Nanobody variants against complex I assembly factor 6

The target is NADH dehydrogenase (ubiquinone) complex I, assembly factor 6.

Target sequence: MWNWLRQAVKRHNLTKMWFMKIIDEREKNLDDRAYRNIQELETYAENTQSALLYLTLEMLGVRDIHADHAASHIGKAQGIVTCLRATPYHSTRQKVFLPMDICMLHGVSQEDFIRGKQEKNVRDVIYDIASQAHIHLEHARSFSKKVPAKAYPAFFCTVALDDFLHNMQKVDFNIFHPSLQKKSTLLPLHLYIRSWRKTY

Starting nanobody, numbered sequentially along the chain: EVQLVESGGGLVQAGGSLRLSCAASGFDLWGMTMDWYRQAPGKQRVVVASIKYSGNTDYSNSVKGRFTISRDNAKNTVYLQMNSLKPEDTAVYYCAATRRLLGGGYFVYWGQGTQVTVSS

Predicted starting complex, target first:
């Protein structure tokens, strides 16, 4: 019996499955619909952003449950931040993709974002959504001592996530503030530091 | 383990100064409002200073101009610099961190408190 061959086929099938999920999720999202709730956004993020991290871990030869849990959370955080970062761009095109349940909770309409309003209730929507991304990063880091060091390069996107979430605080969650669109000139240095310290 | 730990309390003469520290462990202070409360003997716990994640501060009238709240997110620590202390400042001082919950509620982490005593 070829247990080695059977394991290789299982590994290959898993990789193929995640590629197919990315394609399927991209096709579902072609209609440019707003998310009904934060869970829909997180599901999209796991099937796209987390799936890319799972494939990266496979290519690094990492087979570890704690690395997979970290990748799941980091991918969800990345998807949420991507949605937030893109909001000013989409608003100029009369589109808003933020979770509708959170908008309704604060009495915020899509038109409020389209008009670029910066009132407290609009910033509270952004705070709630950004807080979910931050919670995912906290969860991912709770596994850090158990995650193999060779997995850490897959997680260096957390540097950019931290930077964006930090800048959000400085502008009191005004998603339209111009400083949120600027690229950090120190990002390469921060990536080097984390690589040297073997942290994420 | 999630906790807030205050330090720097003690006995000081009127007109003196103290610096309280509040260190968070098991979580970071991202997105939180940090407050200092005090509770004098036989009285209710009241807020004396507040600092938002943006850096904006607010003070009760009884301490304005004498107390300064600050935060160092890199050290995960909040400070209360208390100058020109008076006997009526004698209380147990508590640090609190407020996290906003999805759905509009709040969760508050409390420290254990540190005694400040101001003698005449």
């Amino acid at each position: 019996m070829w247990n080695w061959l059977r394991q290789a086929v299982k590994r290959h099938n898993l990789t193929k499955m995640w590629f197919m999920k990315i394609i399927d999720e991209r096709e579902k999202n072609l209609d440019d619909r707003a998310y009904r709730n934060i869970q829909e956004l997180e599901t999209y993020a796991e099937n796209t952003q987390s799936a890319l991290l799972y494939l990266t871990l496979e290519m690094l030869g990492v087979r570890d449950i704690h690395a997979d849990h970290a990748a799941s959370h980091i991918g969800k955080a990345q998807g949420i931040v991507t949605c937030l970062r893109a909001t000013p761009y989409h608003s100029t095109r009369q589109k808003v993709f933020l979770p509708m349940d959170i908008c309704m909770l604060h009495g915020v309409s899509q038109e409020d974002f389209i008009r670029g309003k910066q009132e407290k209730n609009v910033r509270d929507v952004i705070y709630d959504i950004a807080s979910q991304a931050h919670i995912h990063l906290e969860h991912a880091r709770s596994f850090s001592k158990k995650v193999p060091a060779k997995a850490y390069p897959a997680f260096f996107c957390t540097v950019a996530l931290d930077d964006f979430l930090h800048n959000m605080q400085k502008v009191d969650f005004n998603i339209f503030h111009p400083s949120l669109q600027k690229k950090s000139t120190l990002l390469p240095l921060h990536l080097y530091i984390r690589s040297w310290r073997k942290t994420y | 383990e999630v906790q807030l730990v205050e330090s720097g309390g003690g006995l000081v003469q009127a007109g003196g100064s103290l610096r309280l520290s509040c260190a968070a462990s098991g979580f970071d202070l991202w997105g939180m409002t940090m407050d200092w409360y005090r509770q004098a003997p036989g009285k209710q716990r009241v807020v004396v200073a507040s600092i938002k994640y943006s850096g904006n501060t607010d003070y009760s009238n009884s301490v304005k101009g004498r107390f300064t709240i600050s935060r160092d997110n890199a050290k995960n620590t909040v400070y209360l610099q208390m100058n020109s202390l008076k006997p009526e400042d004698t209380a147990v001082y508590y640090c609190a961190a407020t996290r906003r919950l999805l759905g509009g509620g709040y969760f508050v982490y409390w420290g254990q408190g540190t005694q400040v005593t101001v003698s005449s």

Every structure and outcome here comes from computer prediction, and none has been measured in the lab.

1. Q: What do R99G and R100E do together in the binder's CDR3? A: The variant is predicted to bind far more weakly than the start, which remains the running best. Arg100 forms salt bridges with the target's Asp124 and Asp128, while Arg99 only grazes the surface. The variant has no reliable placement, plausibly because glutamate repels those aspartates, though the glycine may contribute.

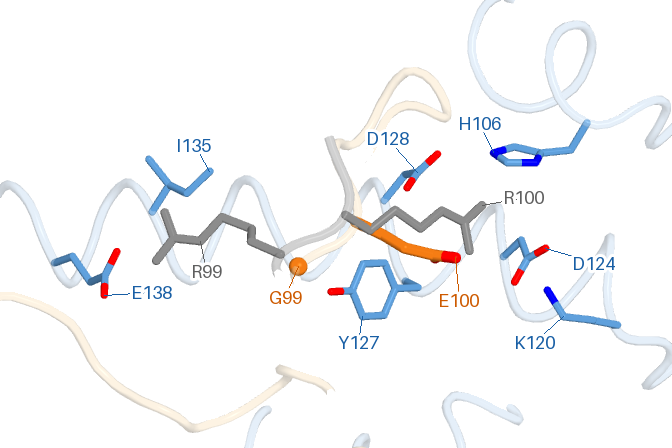
R99G and R100E overlaid on the earlier pose, with old side chains in gray, new ones in orange and target residues, including Asp124 and Asp128, in blue. Each close-up shows one of several predicted models, with close polar atoms joined by dashes; only those that persist from model to model count as bonds in the text.

2. Q: How does M32Y in CDR1 fare? A: It is predicted to bind more tightly and becomes the running best. Neither methionine nor tyrosine keeps steady contact with the target here, but the binder's Arg99 gains a hydrogen bond to the target's Ser131. The ring may act indirectly, by adjusting how the binding loops sit.

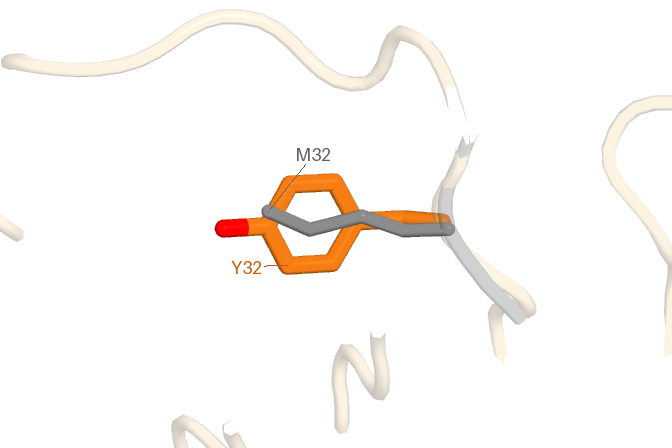
M32Y, with no target residue near enough to draw.

3. Q: What about S54N in CDR2? A: This mutation is predicted to be helpful and is carried forward. Serine rests against the target's Asp172, whereas asparagine lies against its Lys170. A longer, neutral polar side chain may fit better beside these oppositely charged residues.

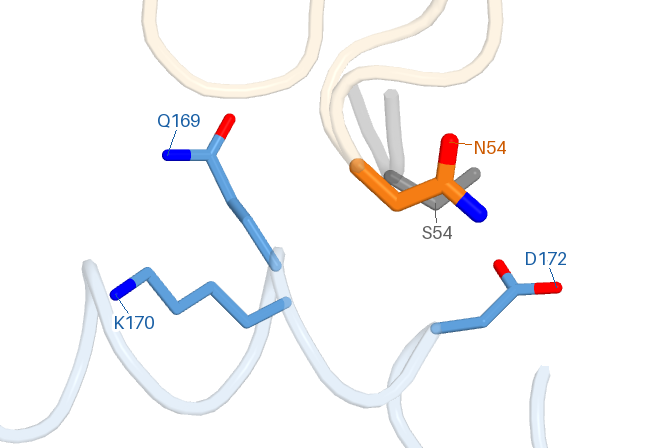
S54N beside the target's Gln169, Lys170 and Asp172.

4. Q: What follows from D28N in CDR1? A: Predicted binding is much weaker than for the running best. Asp28 hydrogen-bonds to the target's His134 and, through its backbone, to the target's Glu138, whose negative charge is close by. Asparagine removes that like-charge pairing, yet no dependable binding mode emerges. Aspartate's interaction with the histidine may outweigh any repulsion.

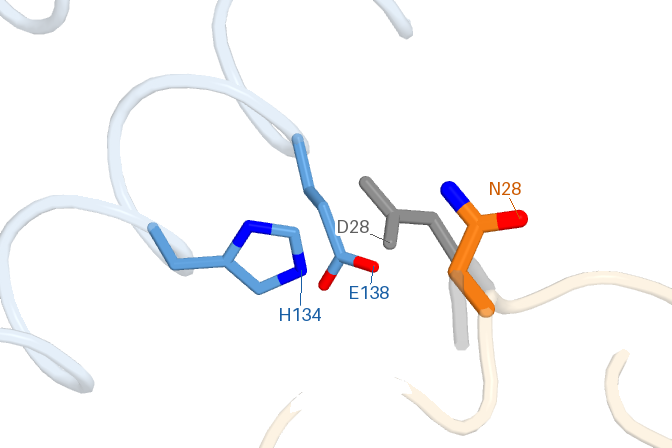
D28N with the target's His134 and Glu138.

5. Q: How does CDR1 respond to W30Q? A: The mutation is predicted to be very harmful. Trp30 nestles among the target's Ala130, Ser131, His134, Leu165, Gln169 and Phe173, and hydrogen-bonds to the backbone of that leucine. With glutamine, the binder's position becomes uncertain. An amide can donate a hydrogen bond, but probably cannot replace the broad ring between these helices.

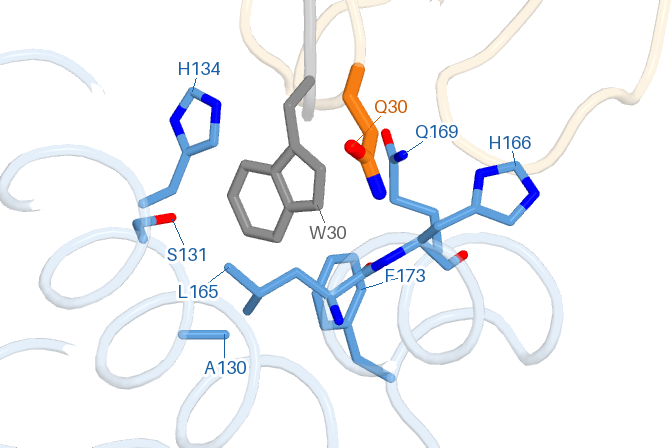
W30Q overlaid on the earlier pose, near the target's His134, Leu165 and Phe173.

6. Q: What does F27E do in CDR1? A: It is predicted to be harmless, with no real gain, so the running best keeps Phe27. Phenylalanine only brushes the target's Glu138, and glutamate makes no lasting contact. Tolerance of such different chemistry suggests that this side chain contributes little to the interface.

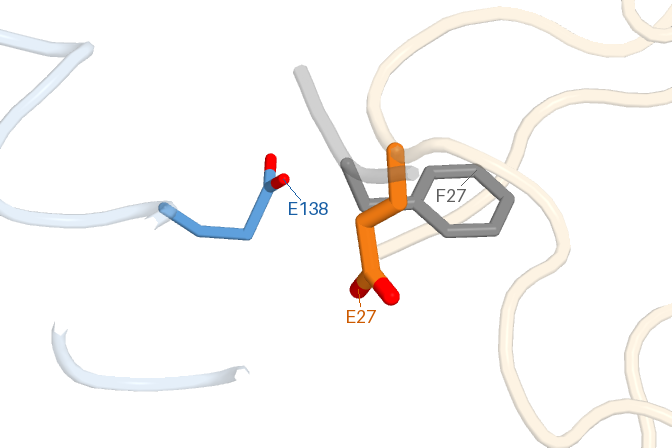
F27E with the target's Glu138.

7. Q: How does Y53M in CDR2 compare with the running best? A: It is predicted to bind far more weakly. Tyr53 lies against the target's Tyr127, Gln169, Asp172 and Phe173, with a hydrogen bond to the aspartate. Methionine offers neither a flat ring nor a hydroxyl, which may explain why the variant finds no convincing fit.

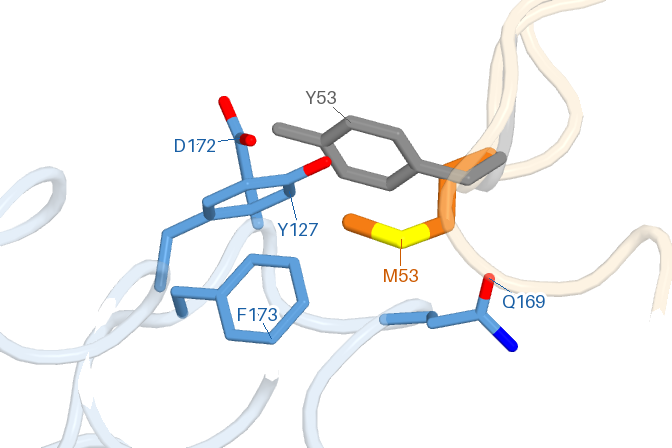
Y53M on the earlier pose, with the target's Tyr127, Gln169, Asp172 and Phe173.

8. Q: What happens with N54D in CDR2? A: Predicted binding drops sharply, and Asn54 stays. Asparagine touches the target's Lys170, so an acid might seem a natural partner, but the variant cannot be placed with confidence. The target's Asp172 is also nearby, and its repulsion may outweigh attraction to the lysine.

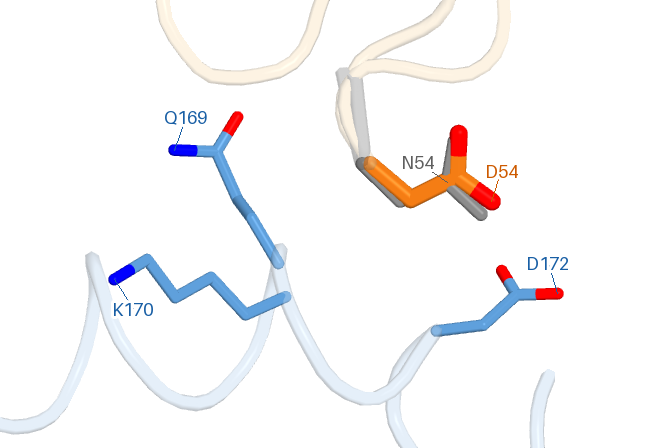
N54D superimposed on the earlier pose, beside the target's Lys170 and Asp172.

9. Q: What is the effect of W30H in CDR1? A: Much weaker binding is predicted, with no trustworthy arrangement of the complex. Histidine retains an aromatic ring and a possible hydrogen-bond donor. It is probably too small and polar to cover the target surface that tryptophan spans, from Ala130 across to Leu165 and Phe173.

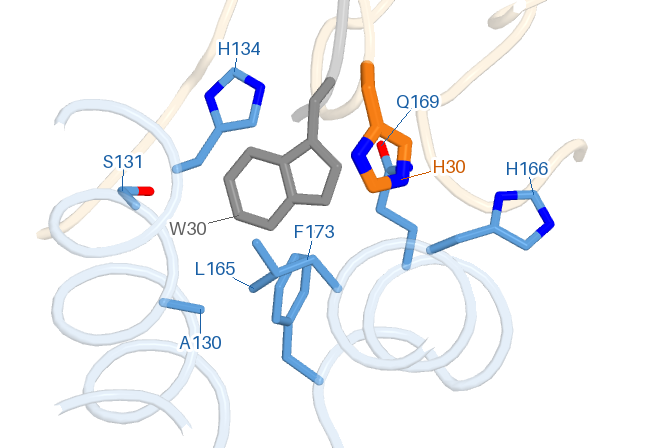
W30H on the earlier pose, among the target's Ala130, His134, Leu165 and Phe173.

10. Q: How do F27Y and G31T fare together in CDR1? A: The pair is predicted to be very harmful. Phe27 hardly reaches the target, while the backbone of Gly31 hydrogen-bonds to the target's Tyr127 and Gln169. The variant has no clear placement. Branched threonine may obstruct that close approach, although its effect is not separated from the tyrosine's.

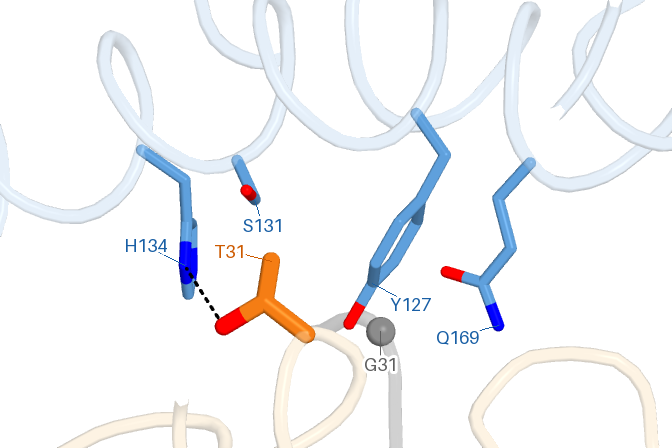
G31T with the target's Tyr127, Ser131, His134 and Gln169.

11. Q: What about D28E in CDR1 with R100G in CDR3? A: This variant is expected to bind far more weakly, and its geometry is uncertain. Glycine cannot reproduce arginine's salt bridges to the target's Asp124 and Asp128, or its packing against the target's Tyr127. Glutamate keeps the charge at position 28 but may overshoot the target's His134. Either mutation could be responsible.

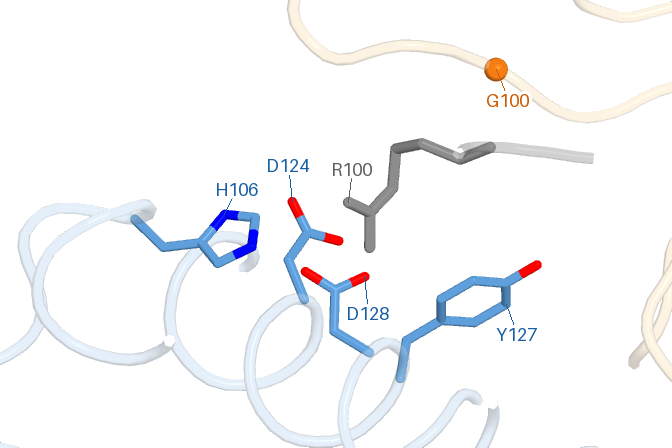
R100G overlaid on the earlier pose, with the target's Asp124, Tyr127 and Asp128.

12. Q: What does Y53R do in CDR2? A: It is predicted to weaken binding greatly. Arginine could in principle pair with the target's Asp172, which accepts a hydrogen bond from Tyr53, but no credible complex results. As with methionine, the missing ring may matter beside the target's aromatic Tyr127 and Phe173.

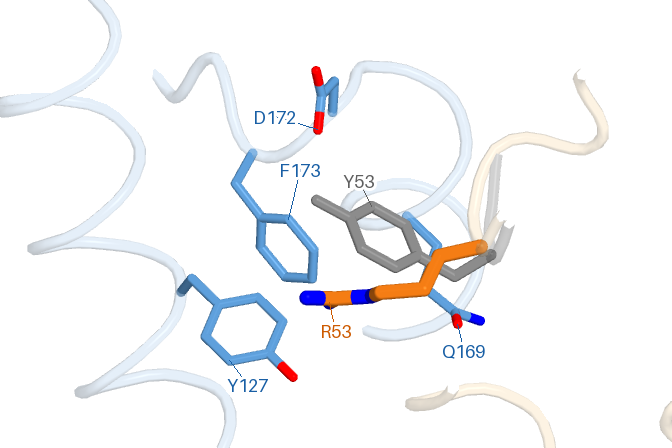
Y53R on the earlier pose, beside the target's Tyr127, Asp172 and Phe173.

13. Q: How does W30F in CDR1 combine with R100K in CDR3? A: Together they are predicted to be very harmful, leaving the binding mode unresolved. Phenylalanine lacks the ring NH that lets tryptophan bond to the backbone of the target's Leu165. Lysine stays positive but may bridge the target's Asp124 and Asp128 less well than arginine's forked tip. Their individual costs cannot be told apart.

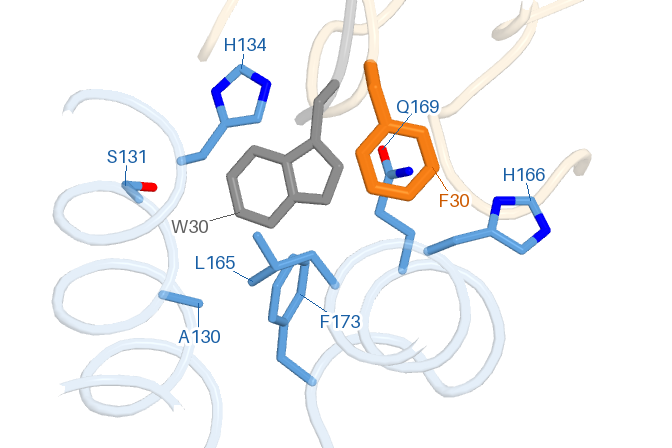
W30F superimposed on the earlier pose, near the target's His134, Leu165 and Phe173.

14. Q: What comes of Y53F in CDR2 plus R99G in CDR3? A: The prediction is for much weaker binding, without a reliable structure for the complex. Phenylalanine lacks the hydroxyl that bonds to the target's Asp172, and glycine removes a side chain now hydrogen-bonded to the target's Tyr127 and Ser131. Either loss of polar contact, or both, could explain the result.

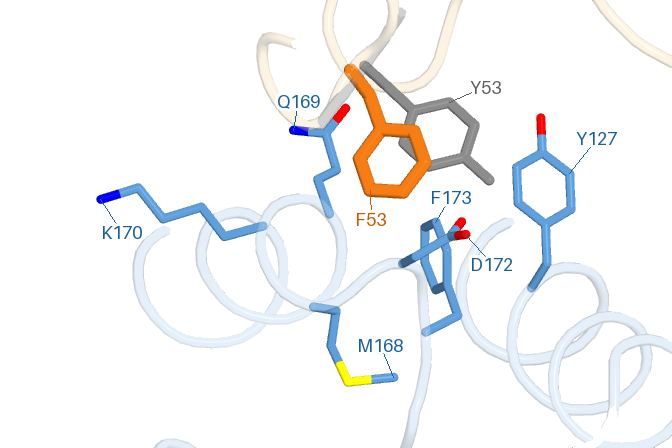
Y53F on the earlier pose, with the target's Tyr127, Gln169, Asp172 and Phe173.

15. Q: How do G31L in CDR1 and Y53S in CDR2 perform? A: The variant is predicted to bind far more weakly and has no well-defined position. Both original residues contact the target's Tyr127 and Gln169. Leucine may crowd that shared patch while serine leaves a gap, though this pairing isolates neither effect.

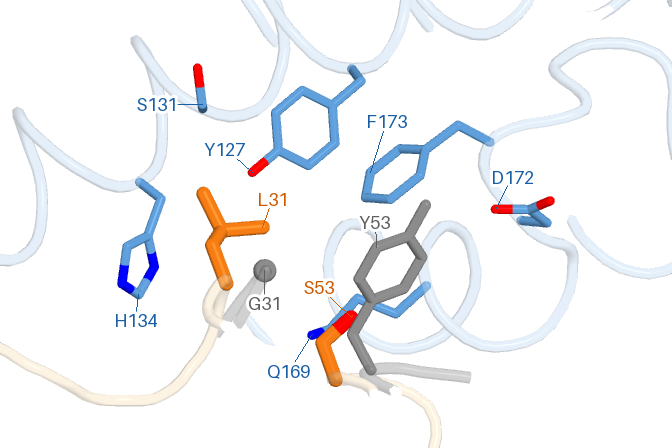
G31L and Y53S with the target's Tyr127, Gln169, Asp172 and Phe173.

16. Q: What do N56D in CDR2 and V108T in CDR3 do? A: Tighter binding is predicted, and both mutations join the running best. Neither position holds a steady contact with the target before or after. The contacts do not explain the gain, and neither mutation can take the credit alone.

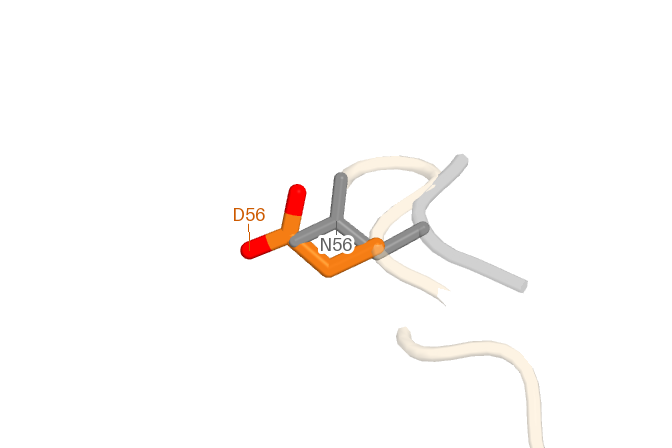
N56D, with no target residue close enough to show.

17. Q: How does G31Y in CDR1 fare? A: It is predicted to be very harmful, so Gly31 stays. Tyrosine keeps the backbone hydrogen bond to the target's Tyr127, loses the one to its Gln169 and gains one to the backbone of its Leu165. The ring enters the patch used by the binder's Trp30, the binder shifts, and Trp30 leaves the target's Ala130 and Ser131 while reaching its His166. Despite the added contacts, the two rings seem to compete for one site.

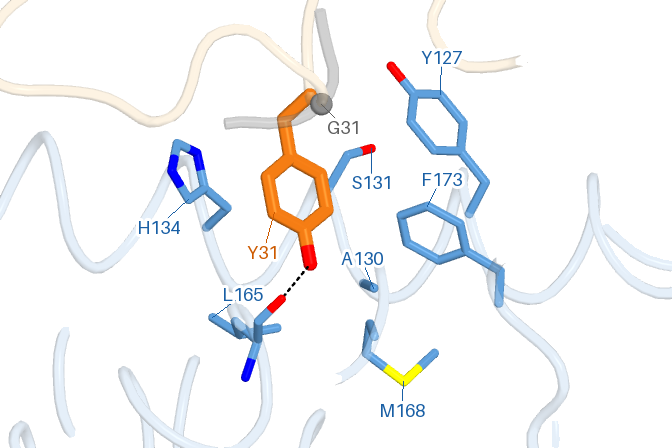
G31Y among the target's Tyr127, Ala130, Ser131, His134, Leu165 and Phe173.

18. Q: What happens with L29T and W30F in CDR1? A: Predicted binding is far weaker, and neither mutation is kept. Thr29 loses leucine's faint contact with the target's Gln169. Phe30 still meets the target's His134, Leu165, Gln169 and Phe173, but misses its Ala130 and Ser131 and makes no backbone hydrogen bond. The binder's Leu102 also parts from the target's Ile102. The smaller ring is the likelier cause, though L29T may contribute.

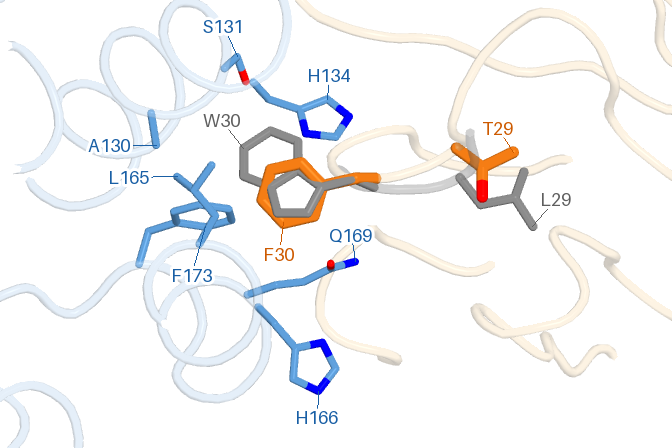
L29T and W30F with the target's Ala130, Ser131, His134, Leu165 and Gln169.

The best design overall carries M32Y, S54N, N56D and V108T. It is predicted to bind far more tightly than the start, with moderate confidence in the modelled interface.

Its sequence: EVQLVESGGGLVQAGGSLRLSCAASGFDLWGYTMDWYRQAPGKQRVVVASIKYNGDTDYSNSVKGRFTISRDNAKNTVYLQMNSLKPEDTAVYYCAATRRLLGGGYFTYWGQGTQVTVSS

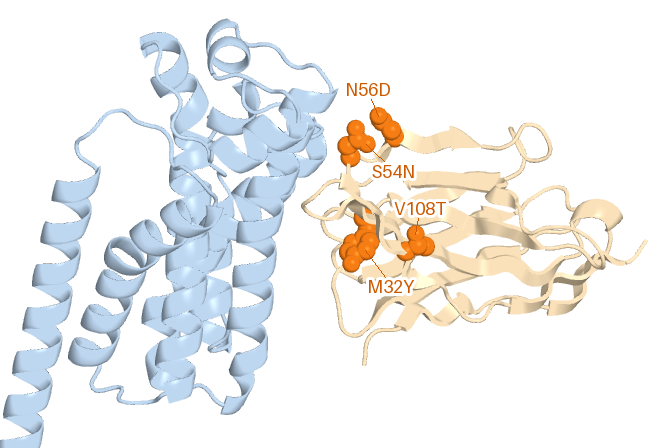
The whole final complex, with the target in pale blue, the binder in pale orange and side chains that differ from the start as orange spheres.

What does this target want from a binder? In CDR1, the predictions favor Trp30, whose large ring spans neighbouring target helices and donates a hydrogen bond to the target's Leu165 backbone. Beside it, they favor Gly31, which lets the binder's backbone approach closely, and Asp28 facing the target's His134.

In CDR2, they favor Tyr53 for aromatic packing and a hydrogen bond to the target's Asp172, which also forms a salt bridge with the binder's Lys52 in the final model. Position 54 does best with neutral asparagine. In CDR3, Arg100 meets the target's acidic Asp124 and Asp128, Arg99 bonds to its Ser131, and Leu102 rests against its Ile102. Both arginines look worth keeping, although they change only alongside other mutations.

The predictions argue against smaller side chains at binder position 30, bulk at 31, replacing tyrosine at 53, asparagine at 28 and aspartate at 54. They favor preserving the central contacts and varying the positions around them, including those that make no steady contact with the target.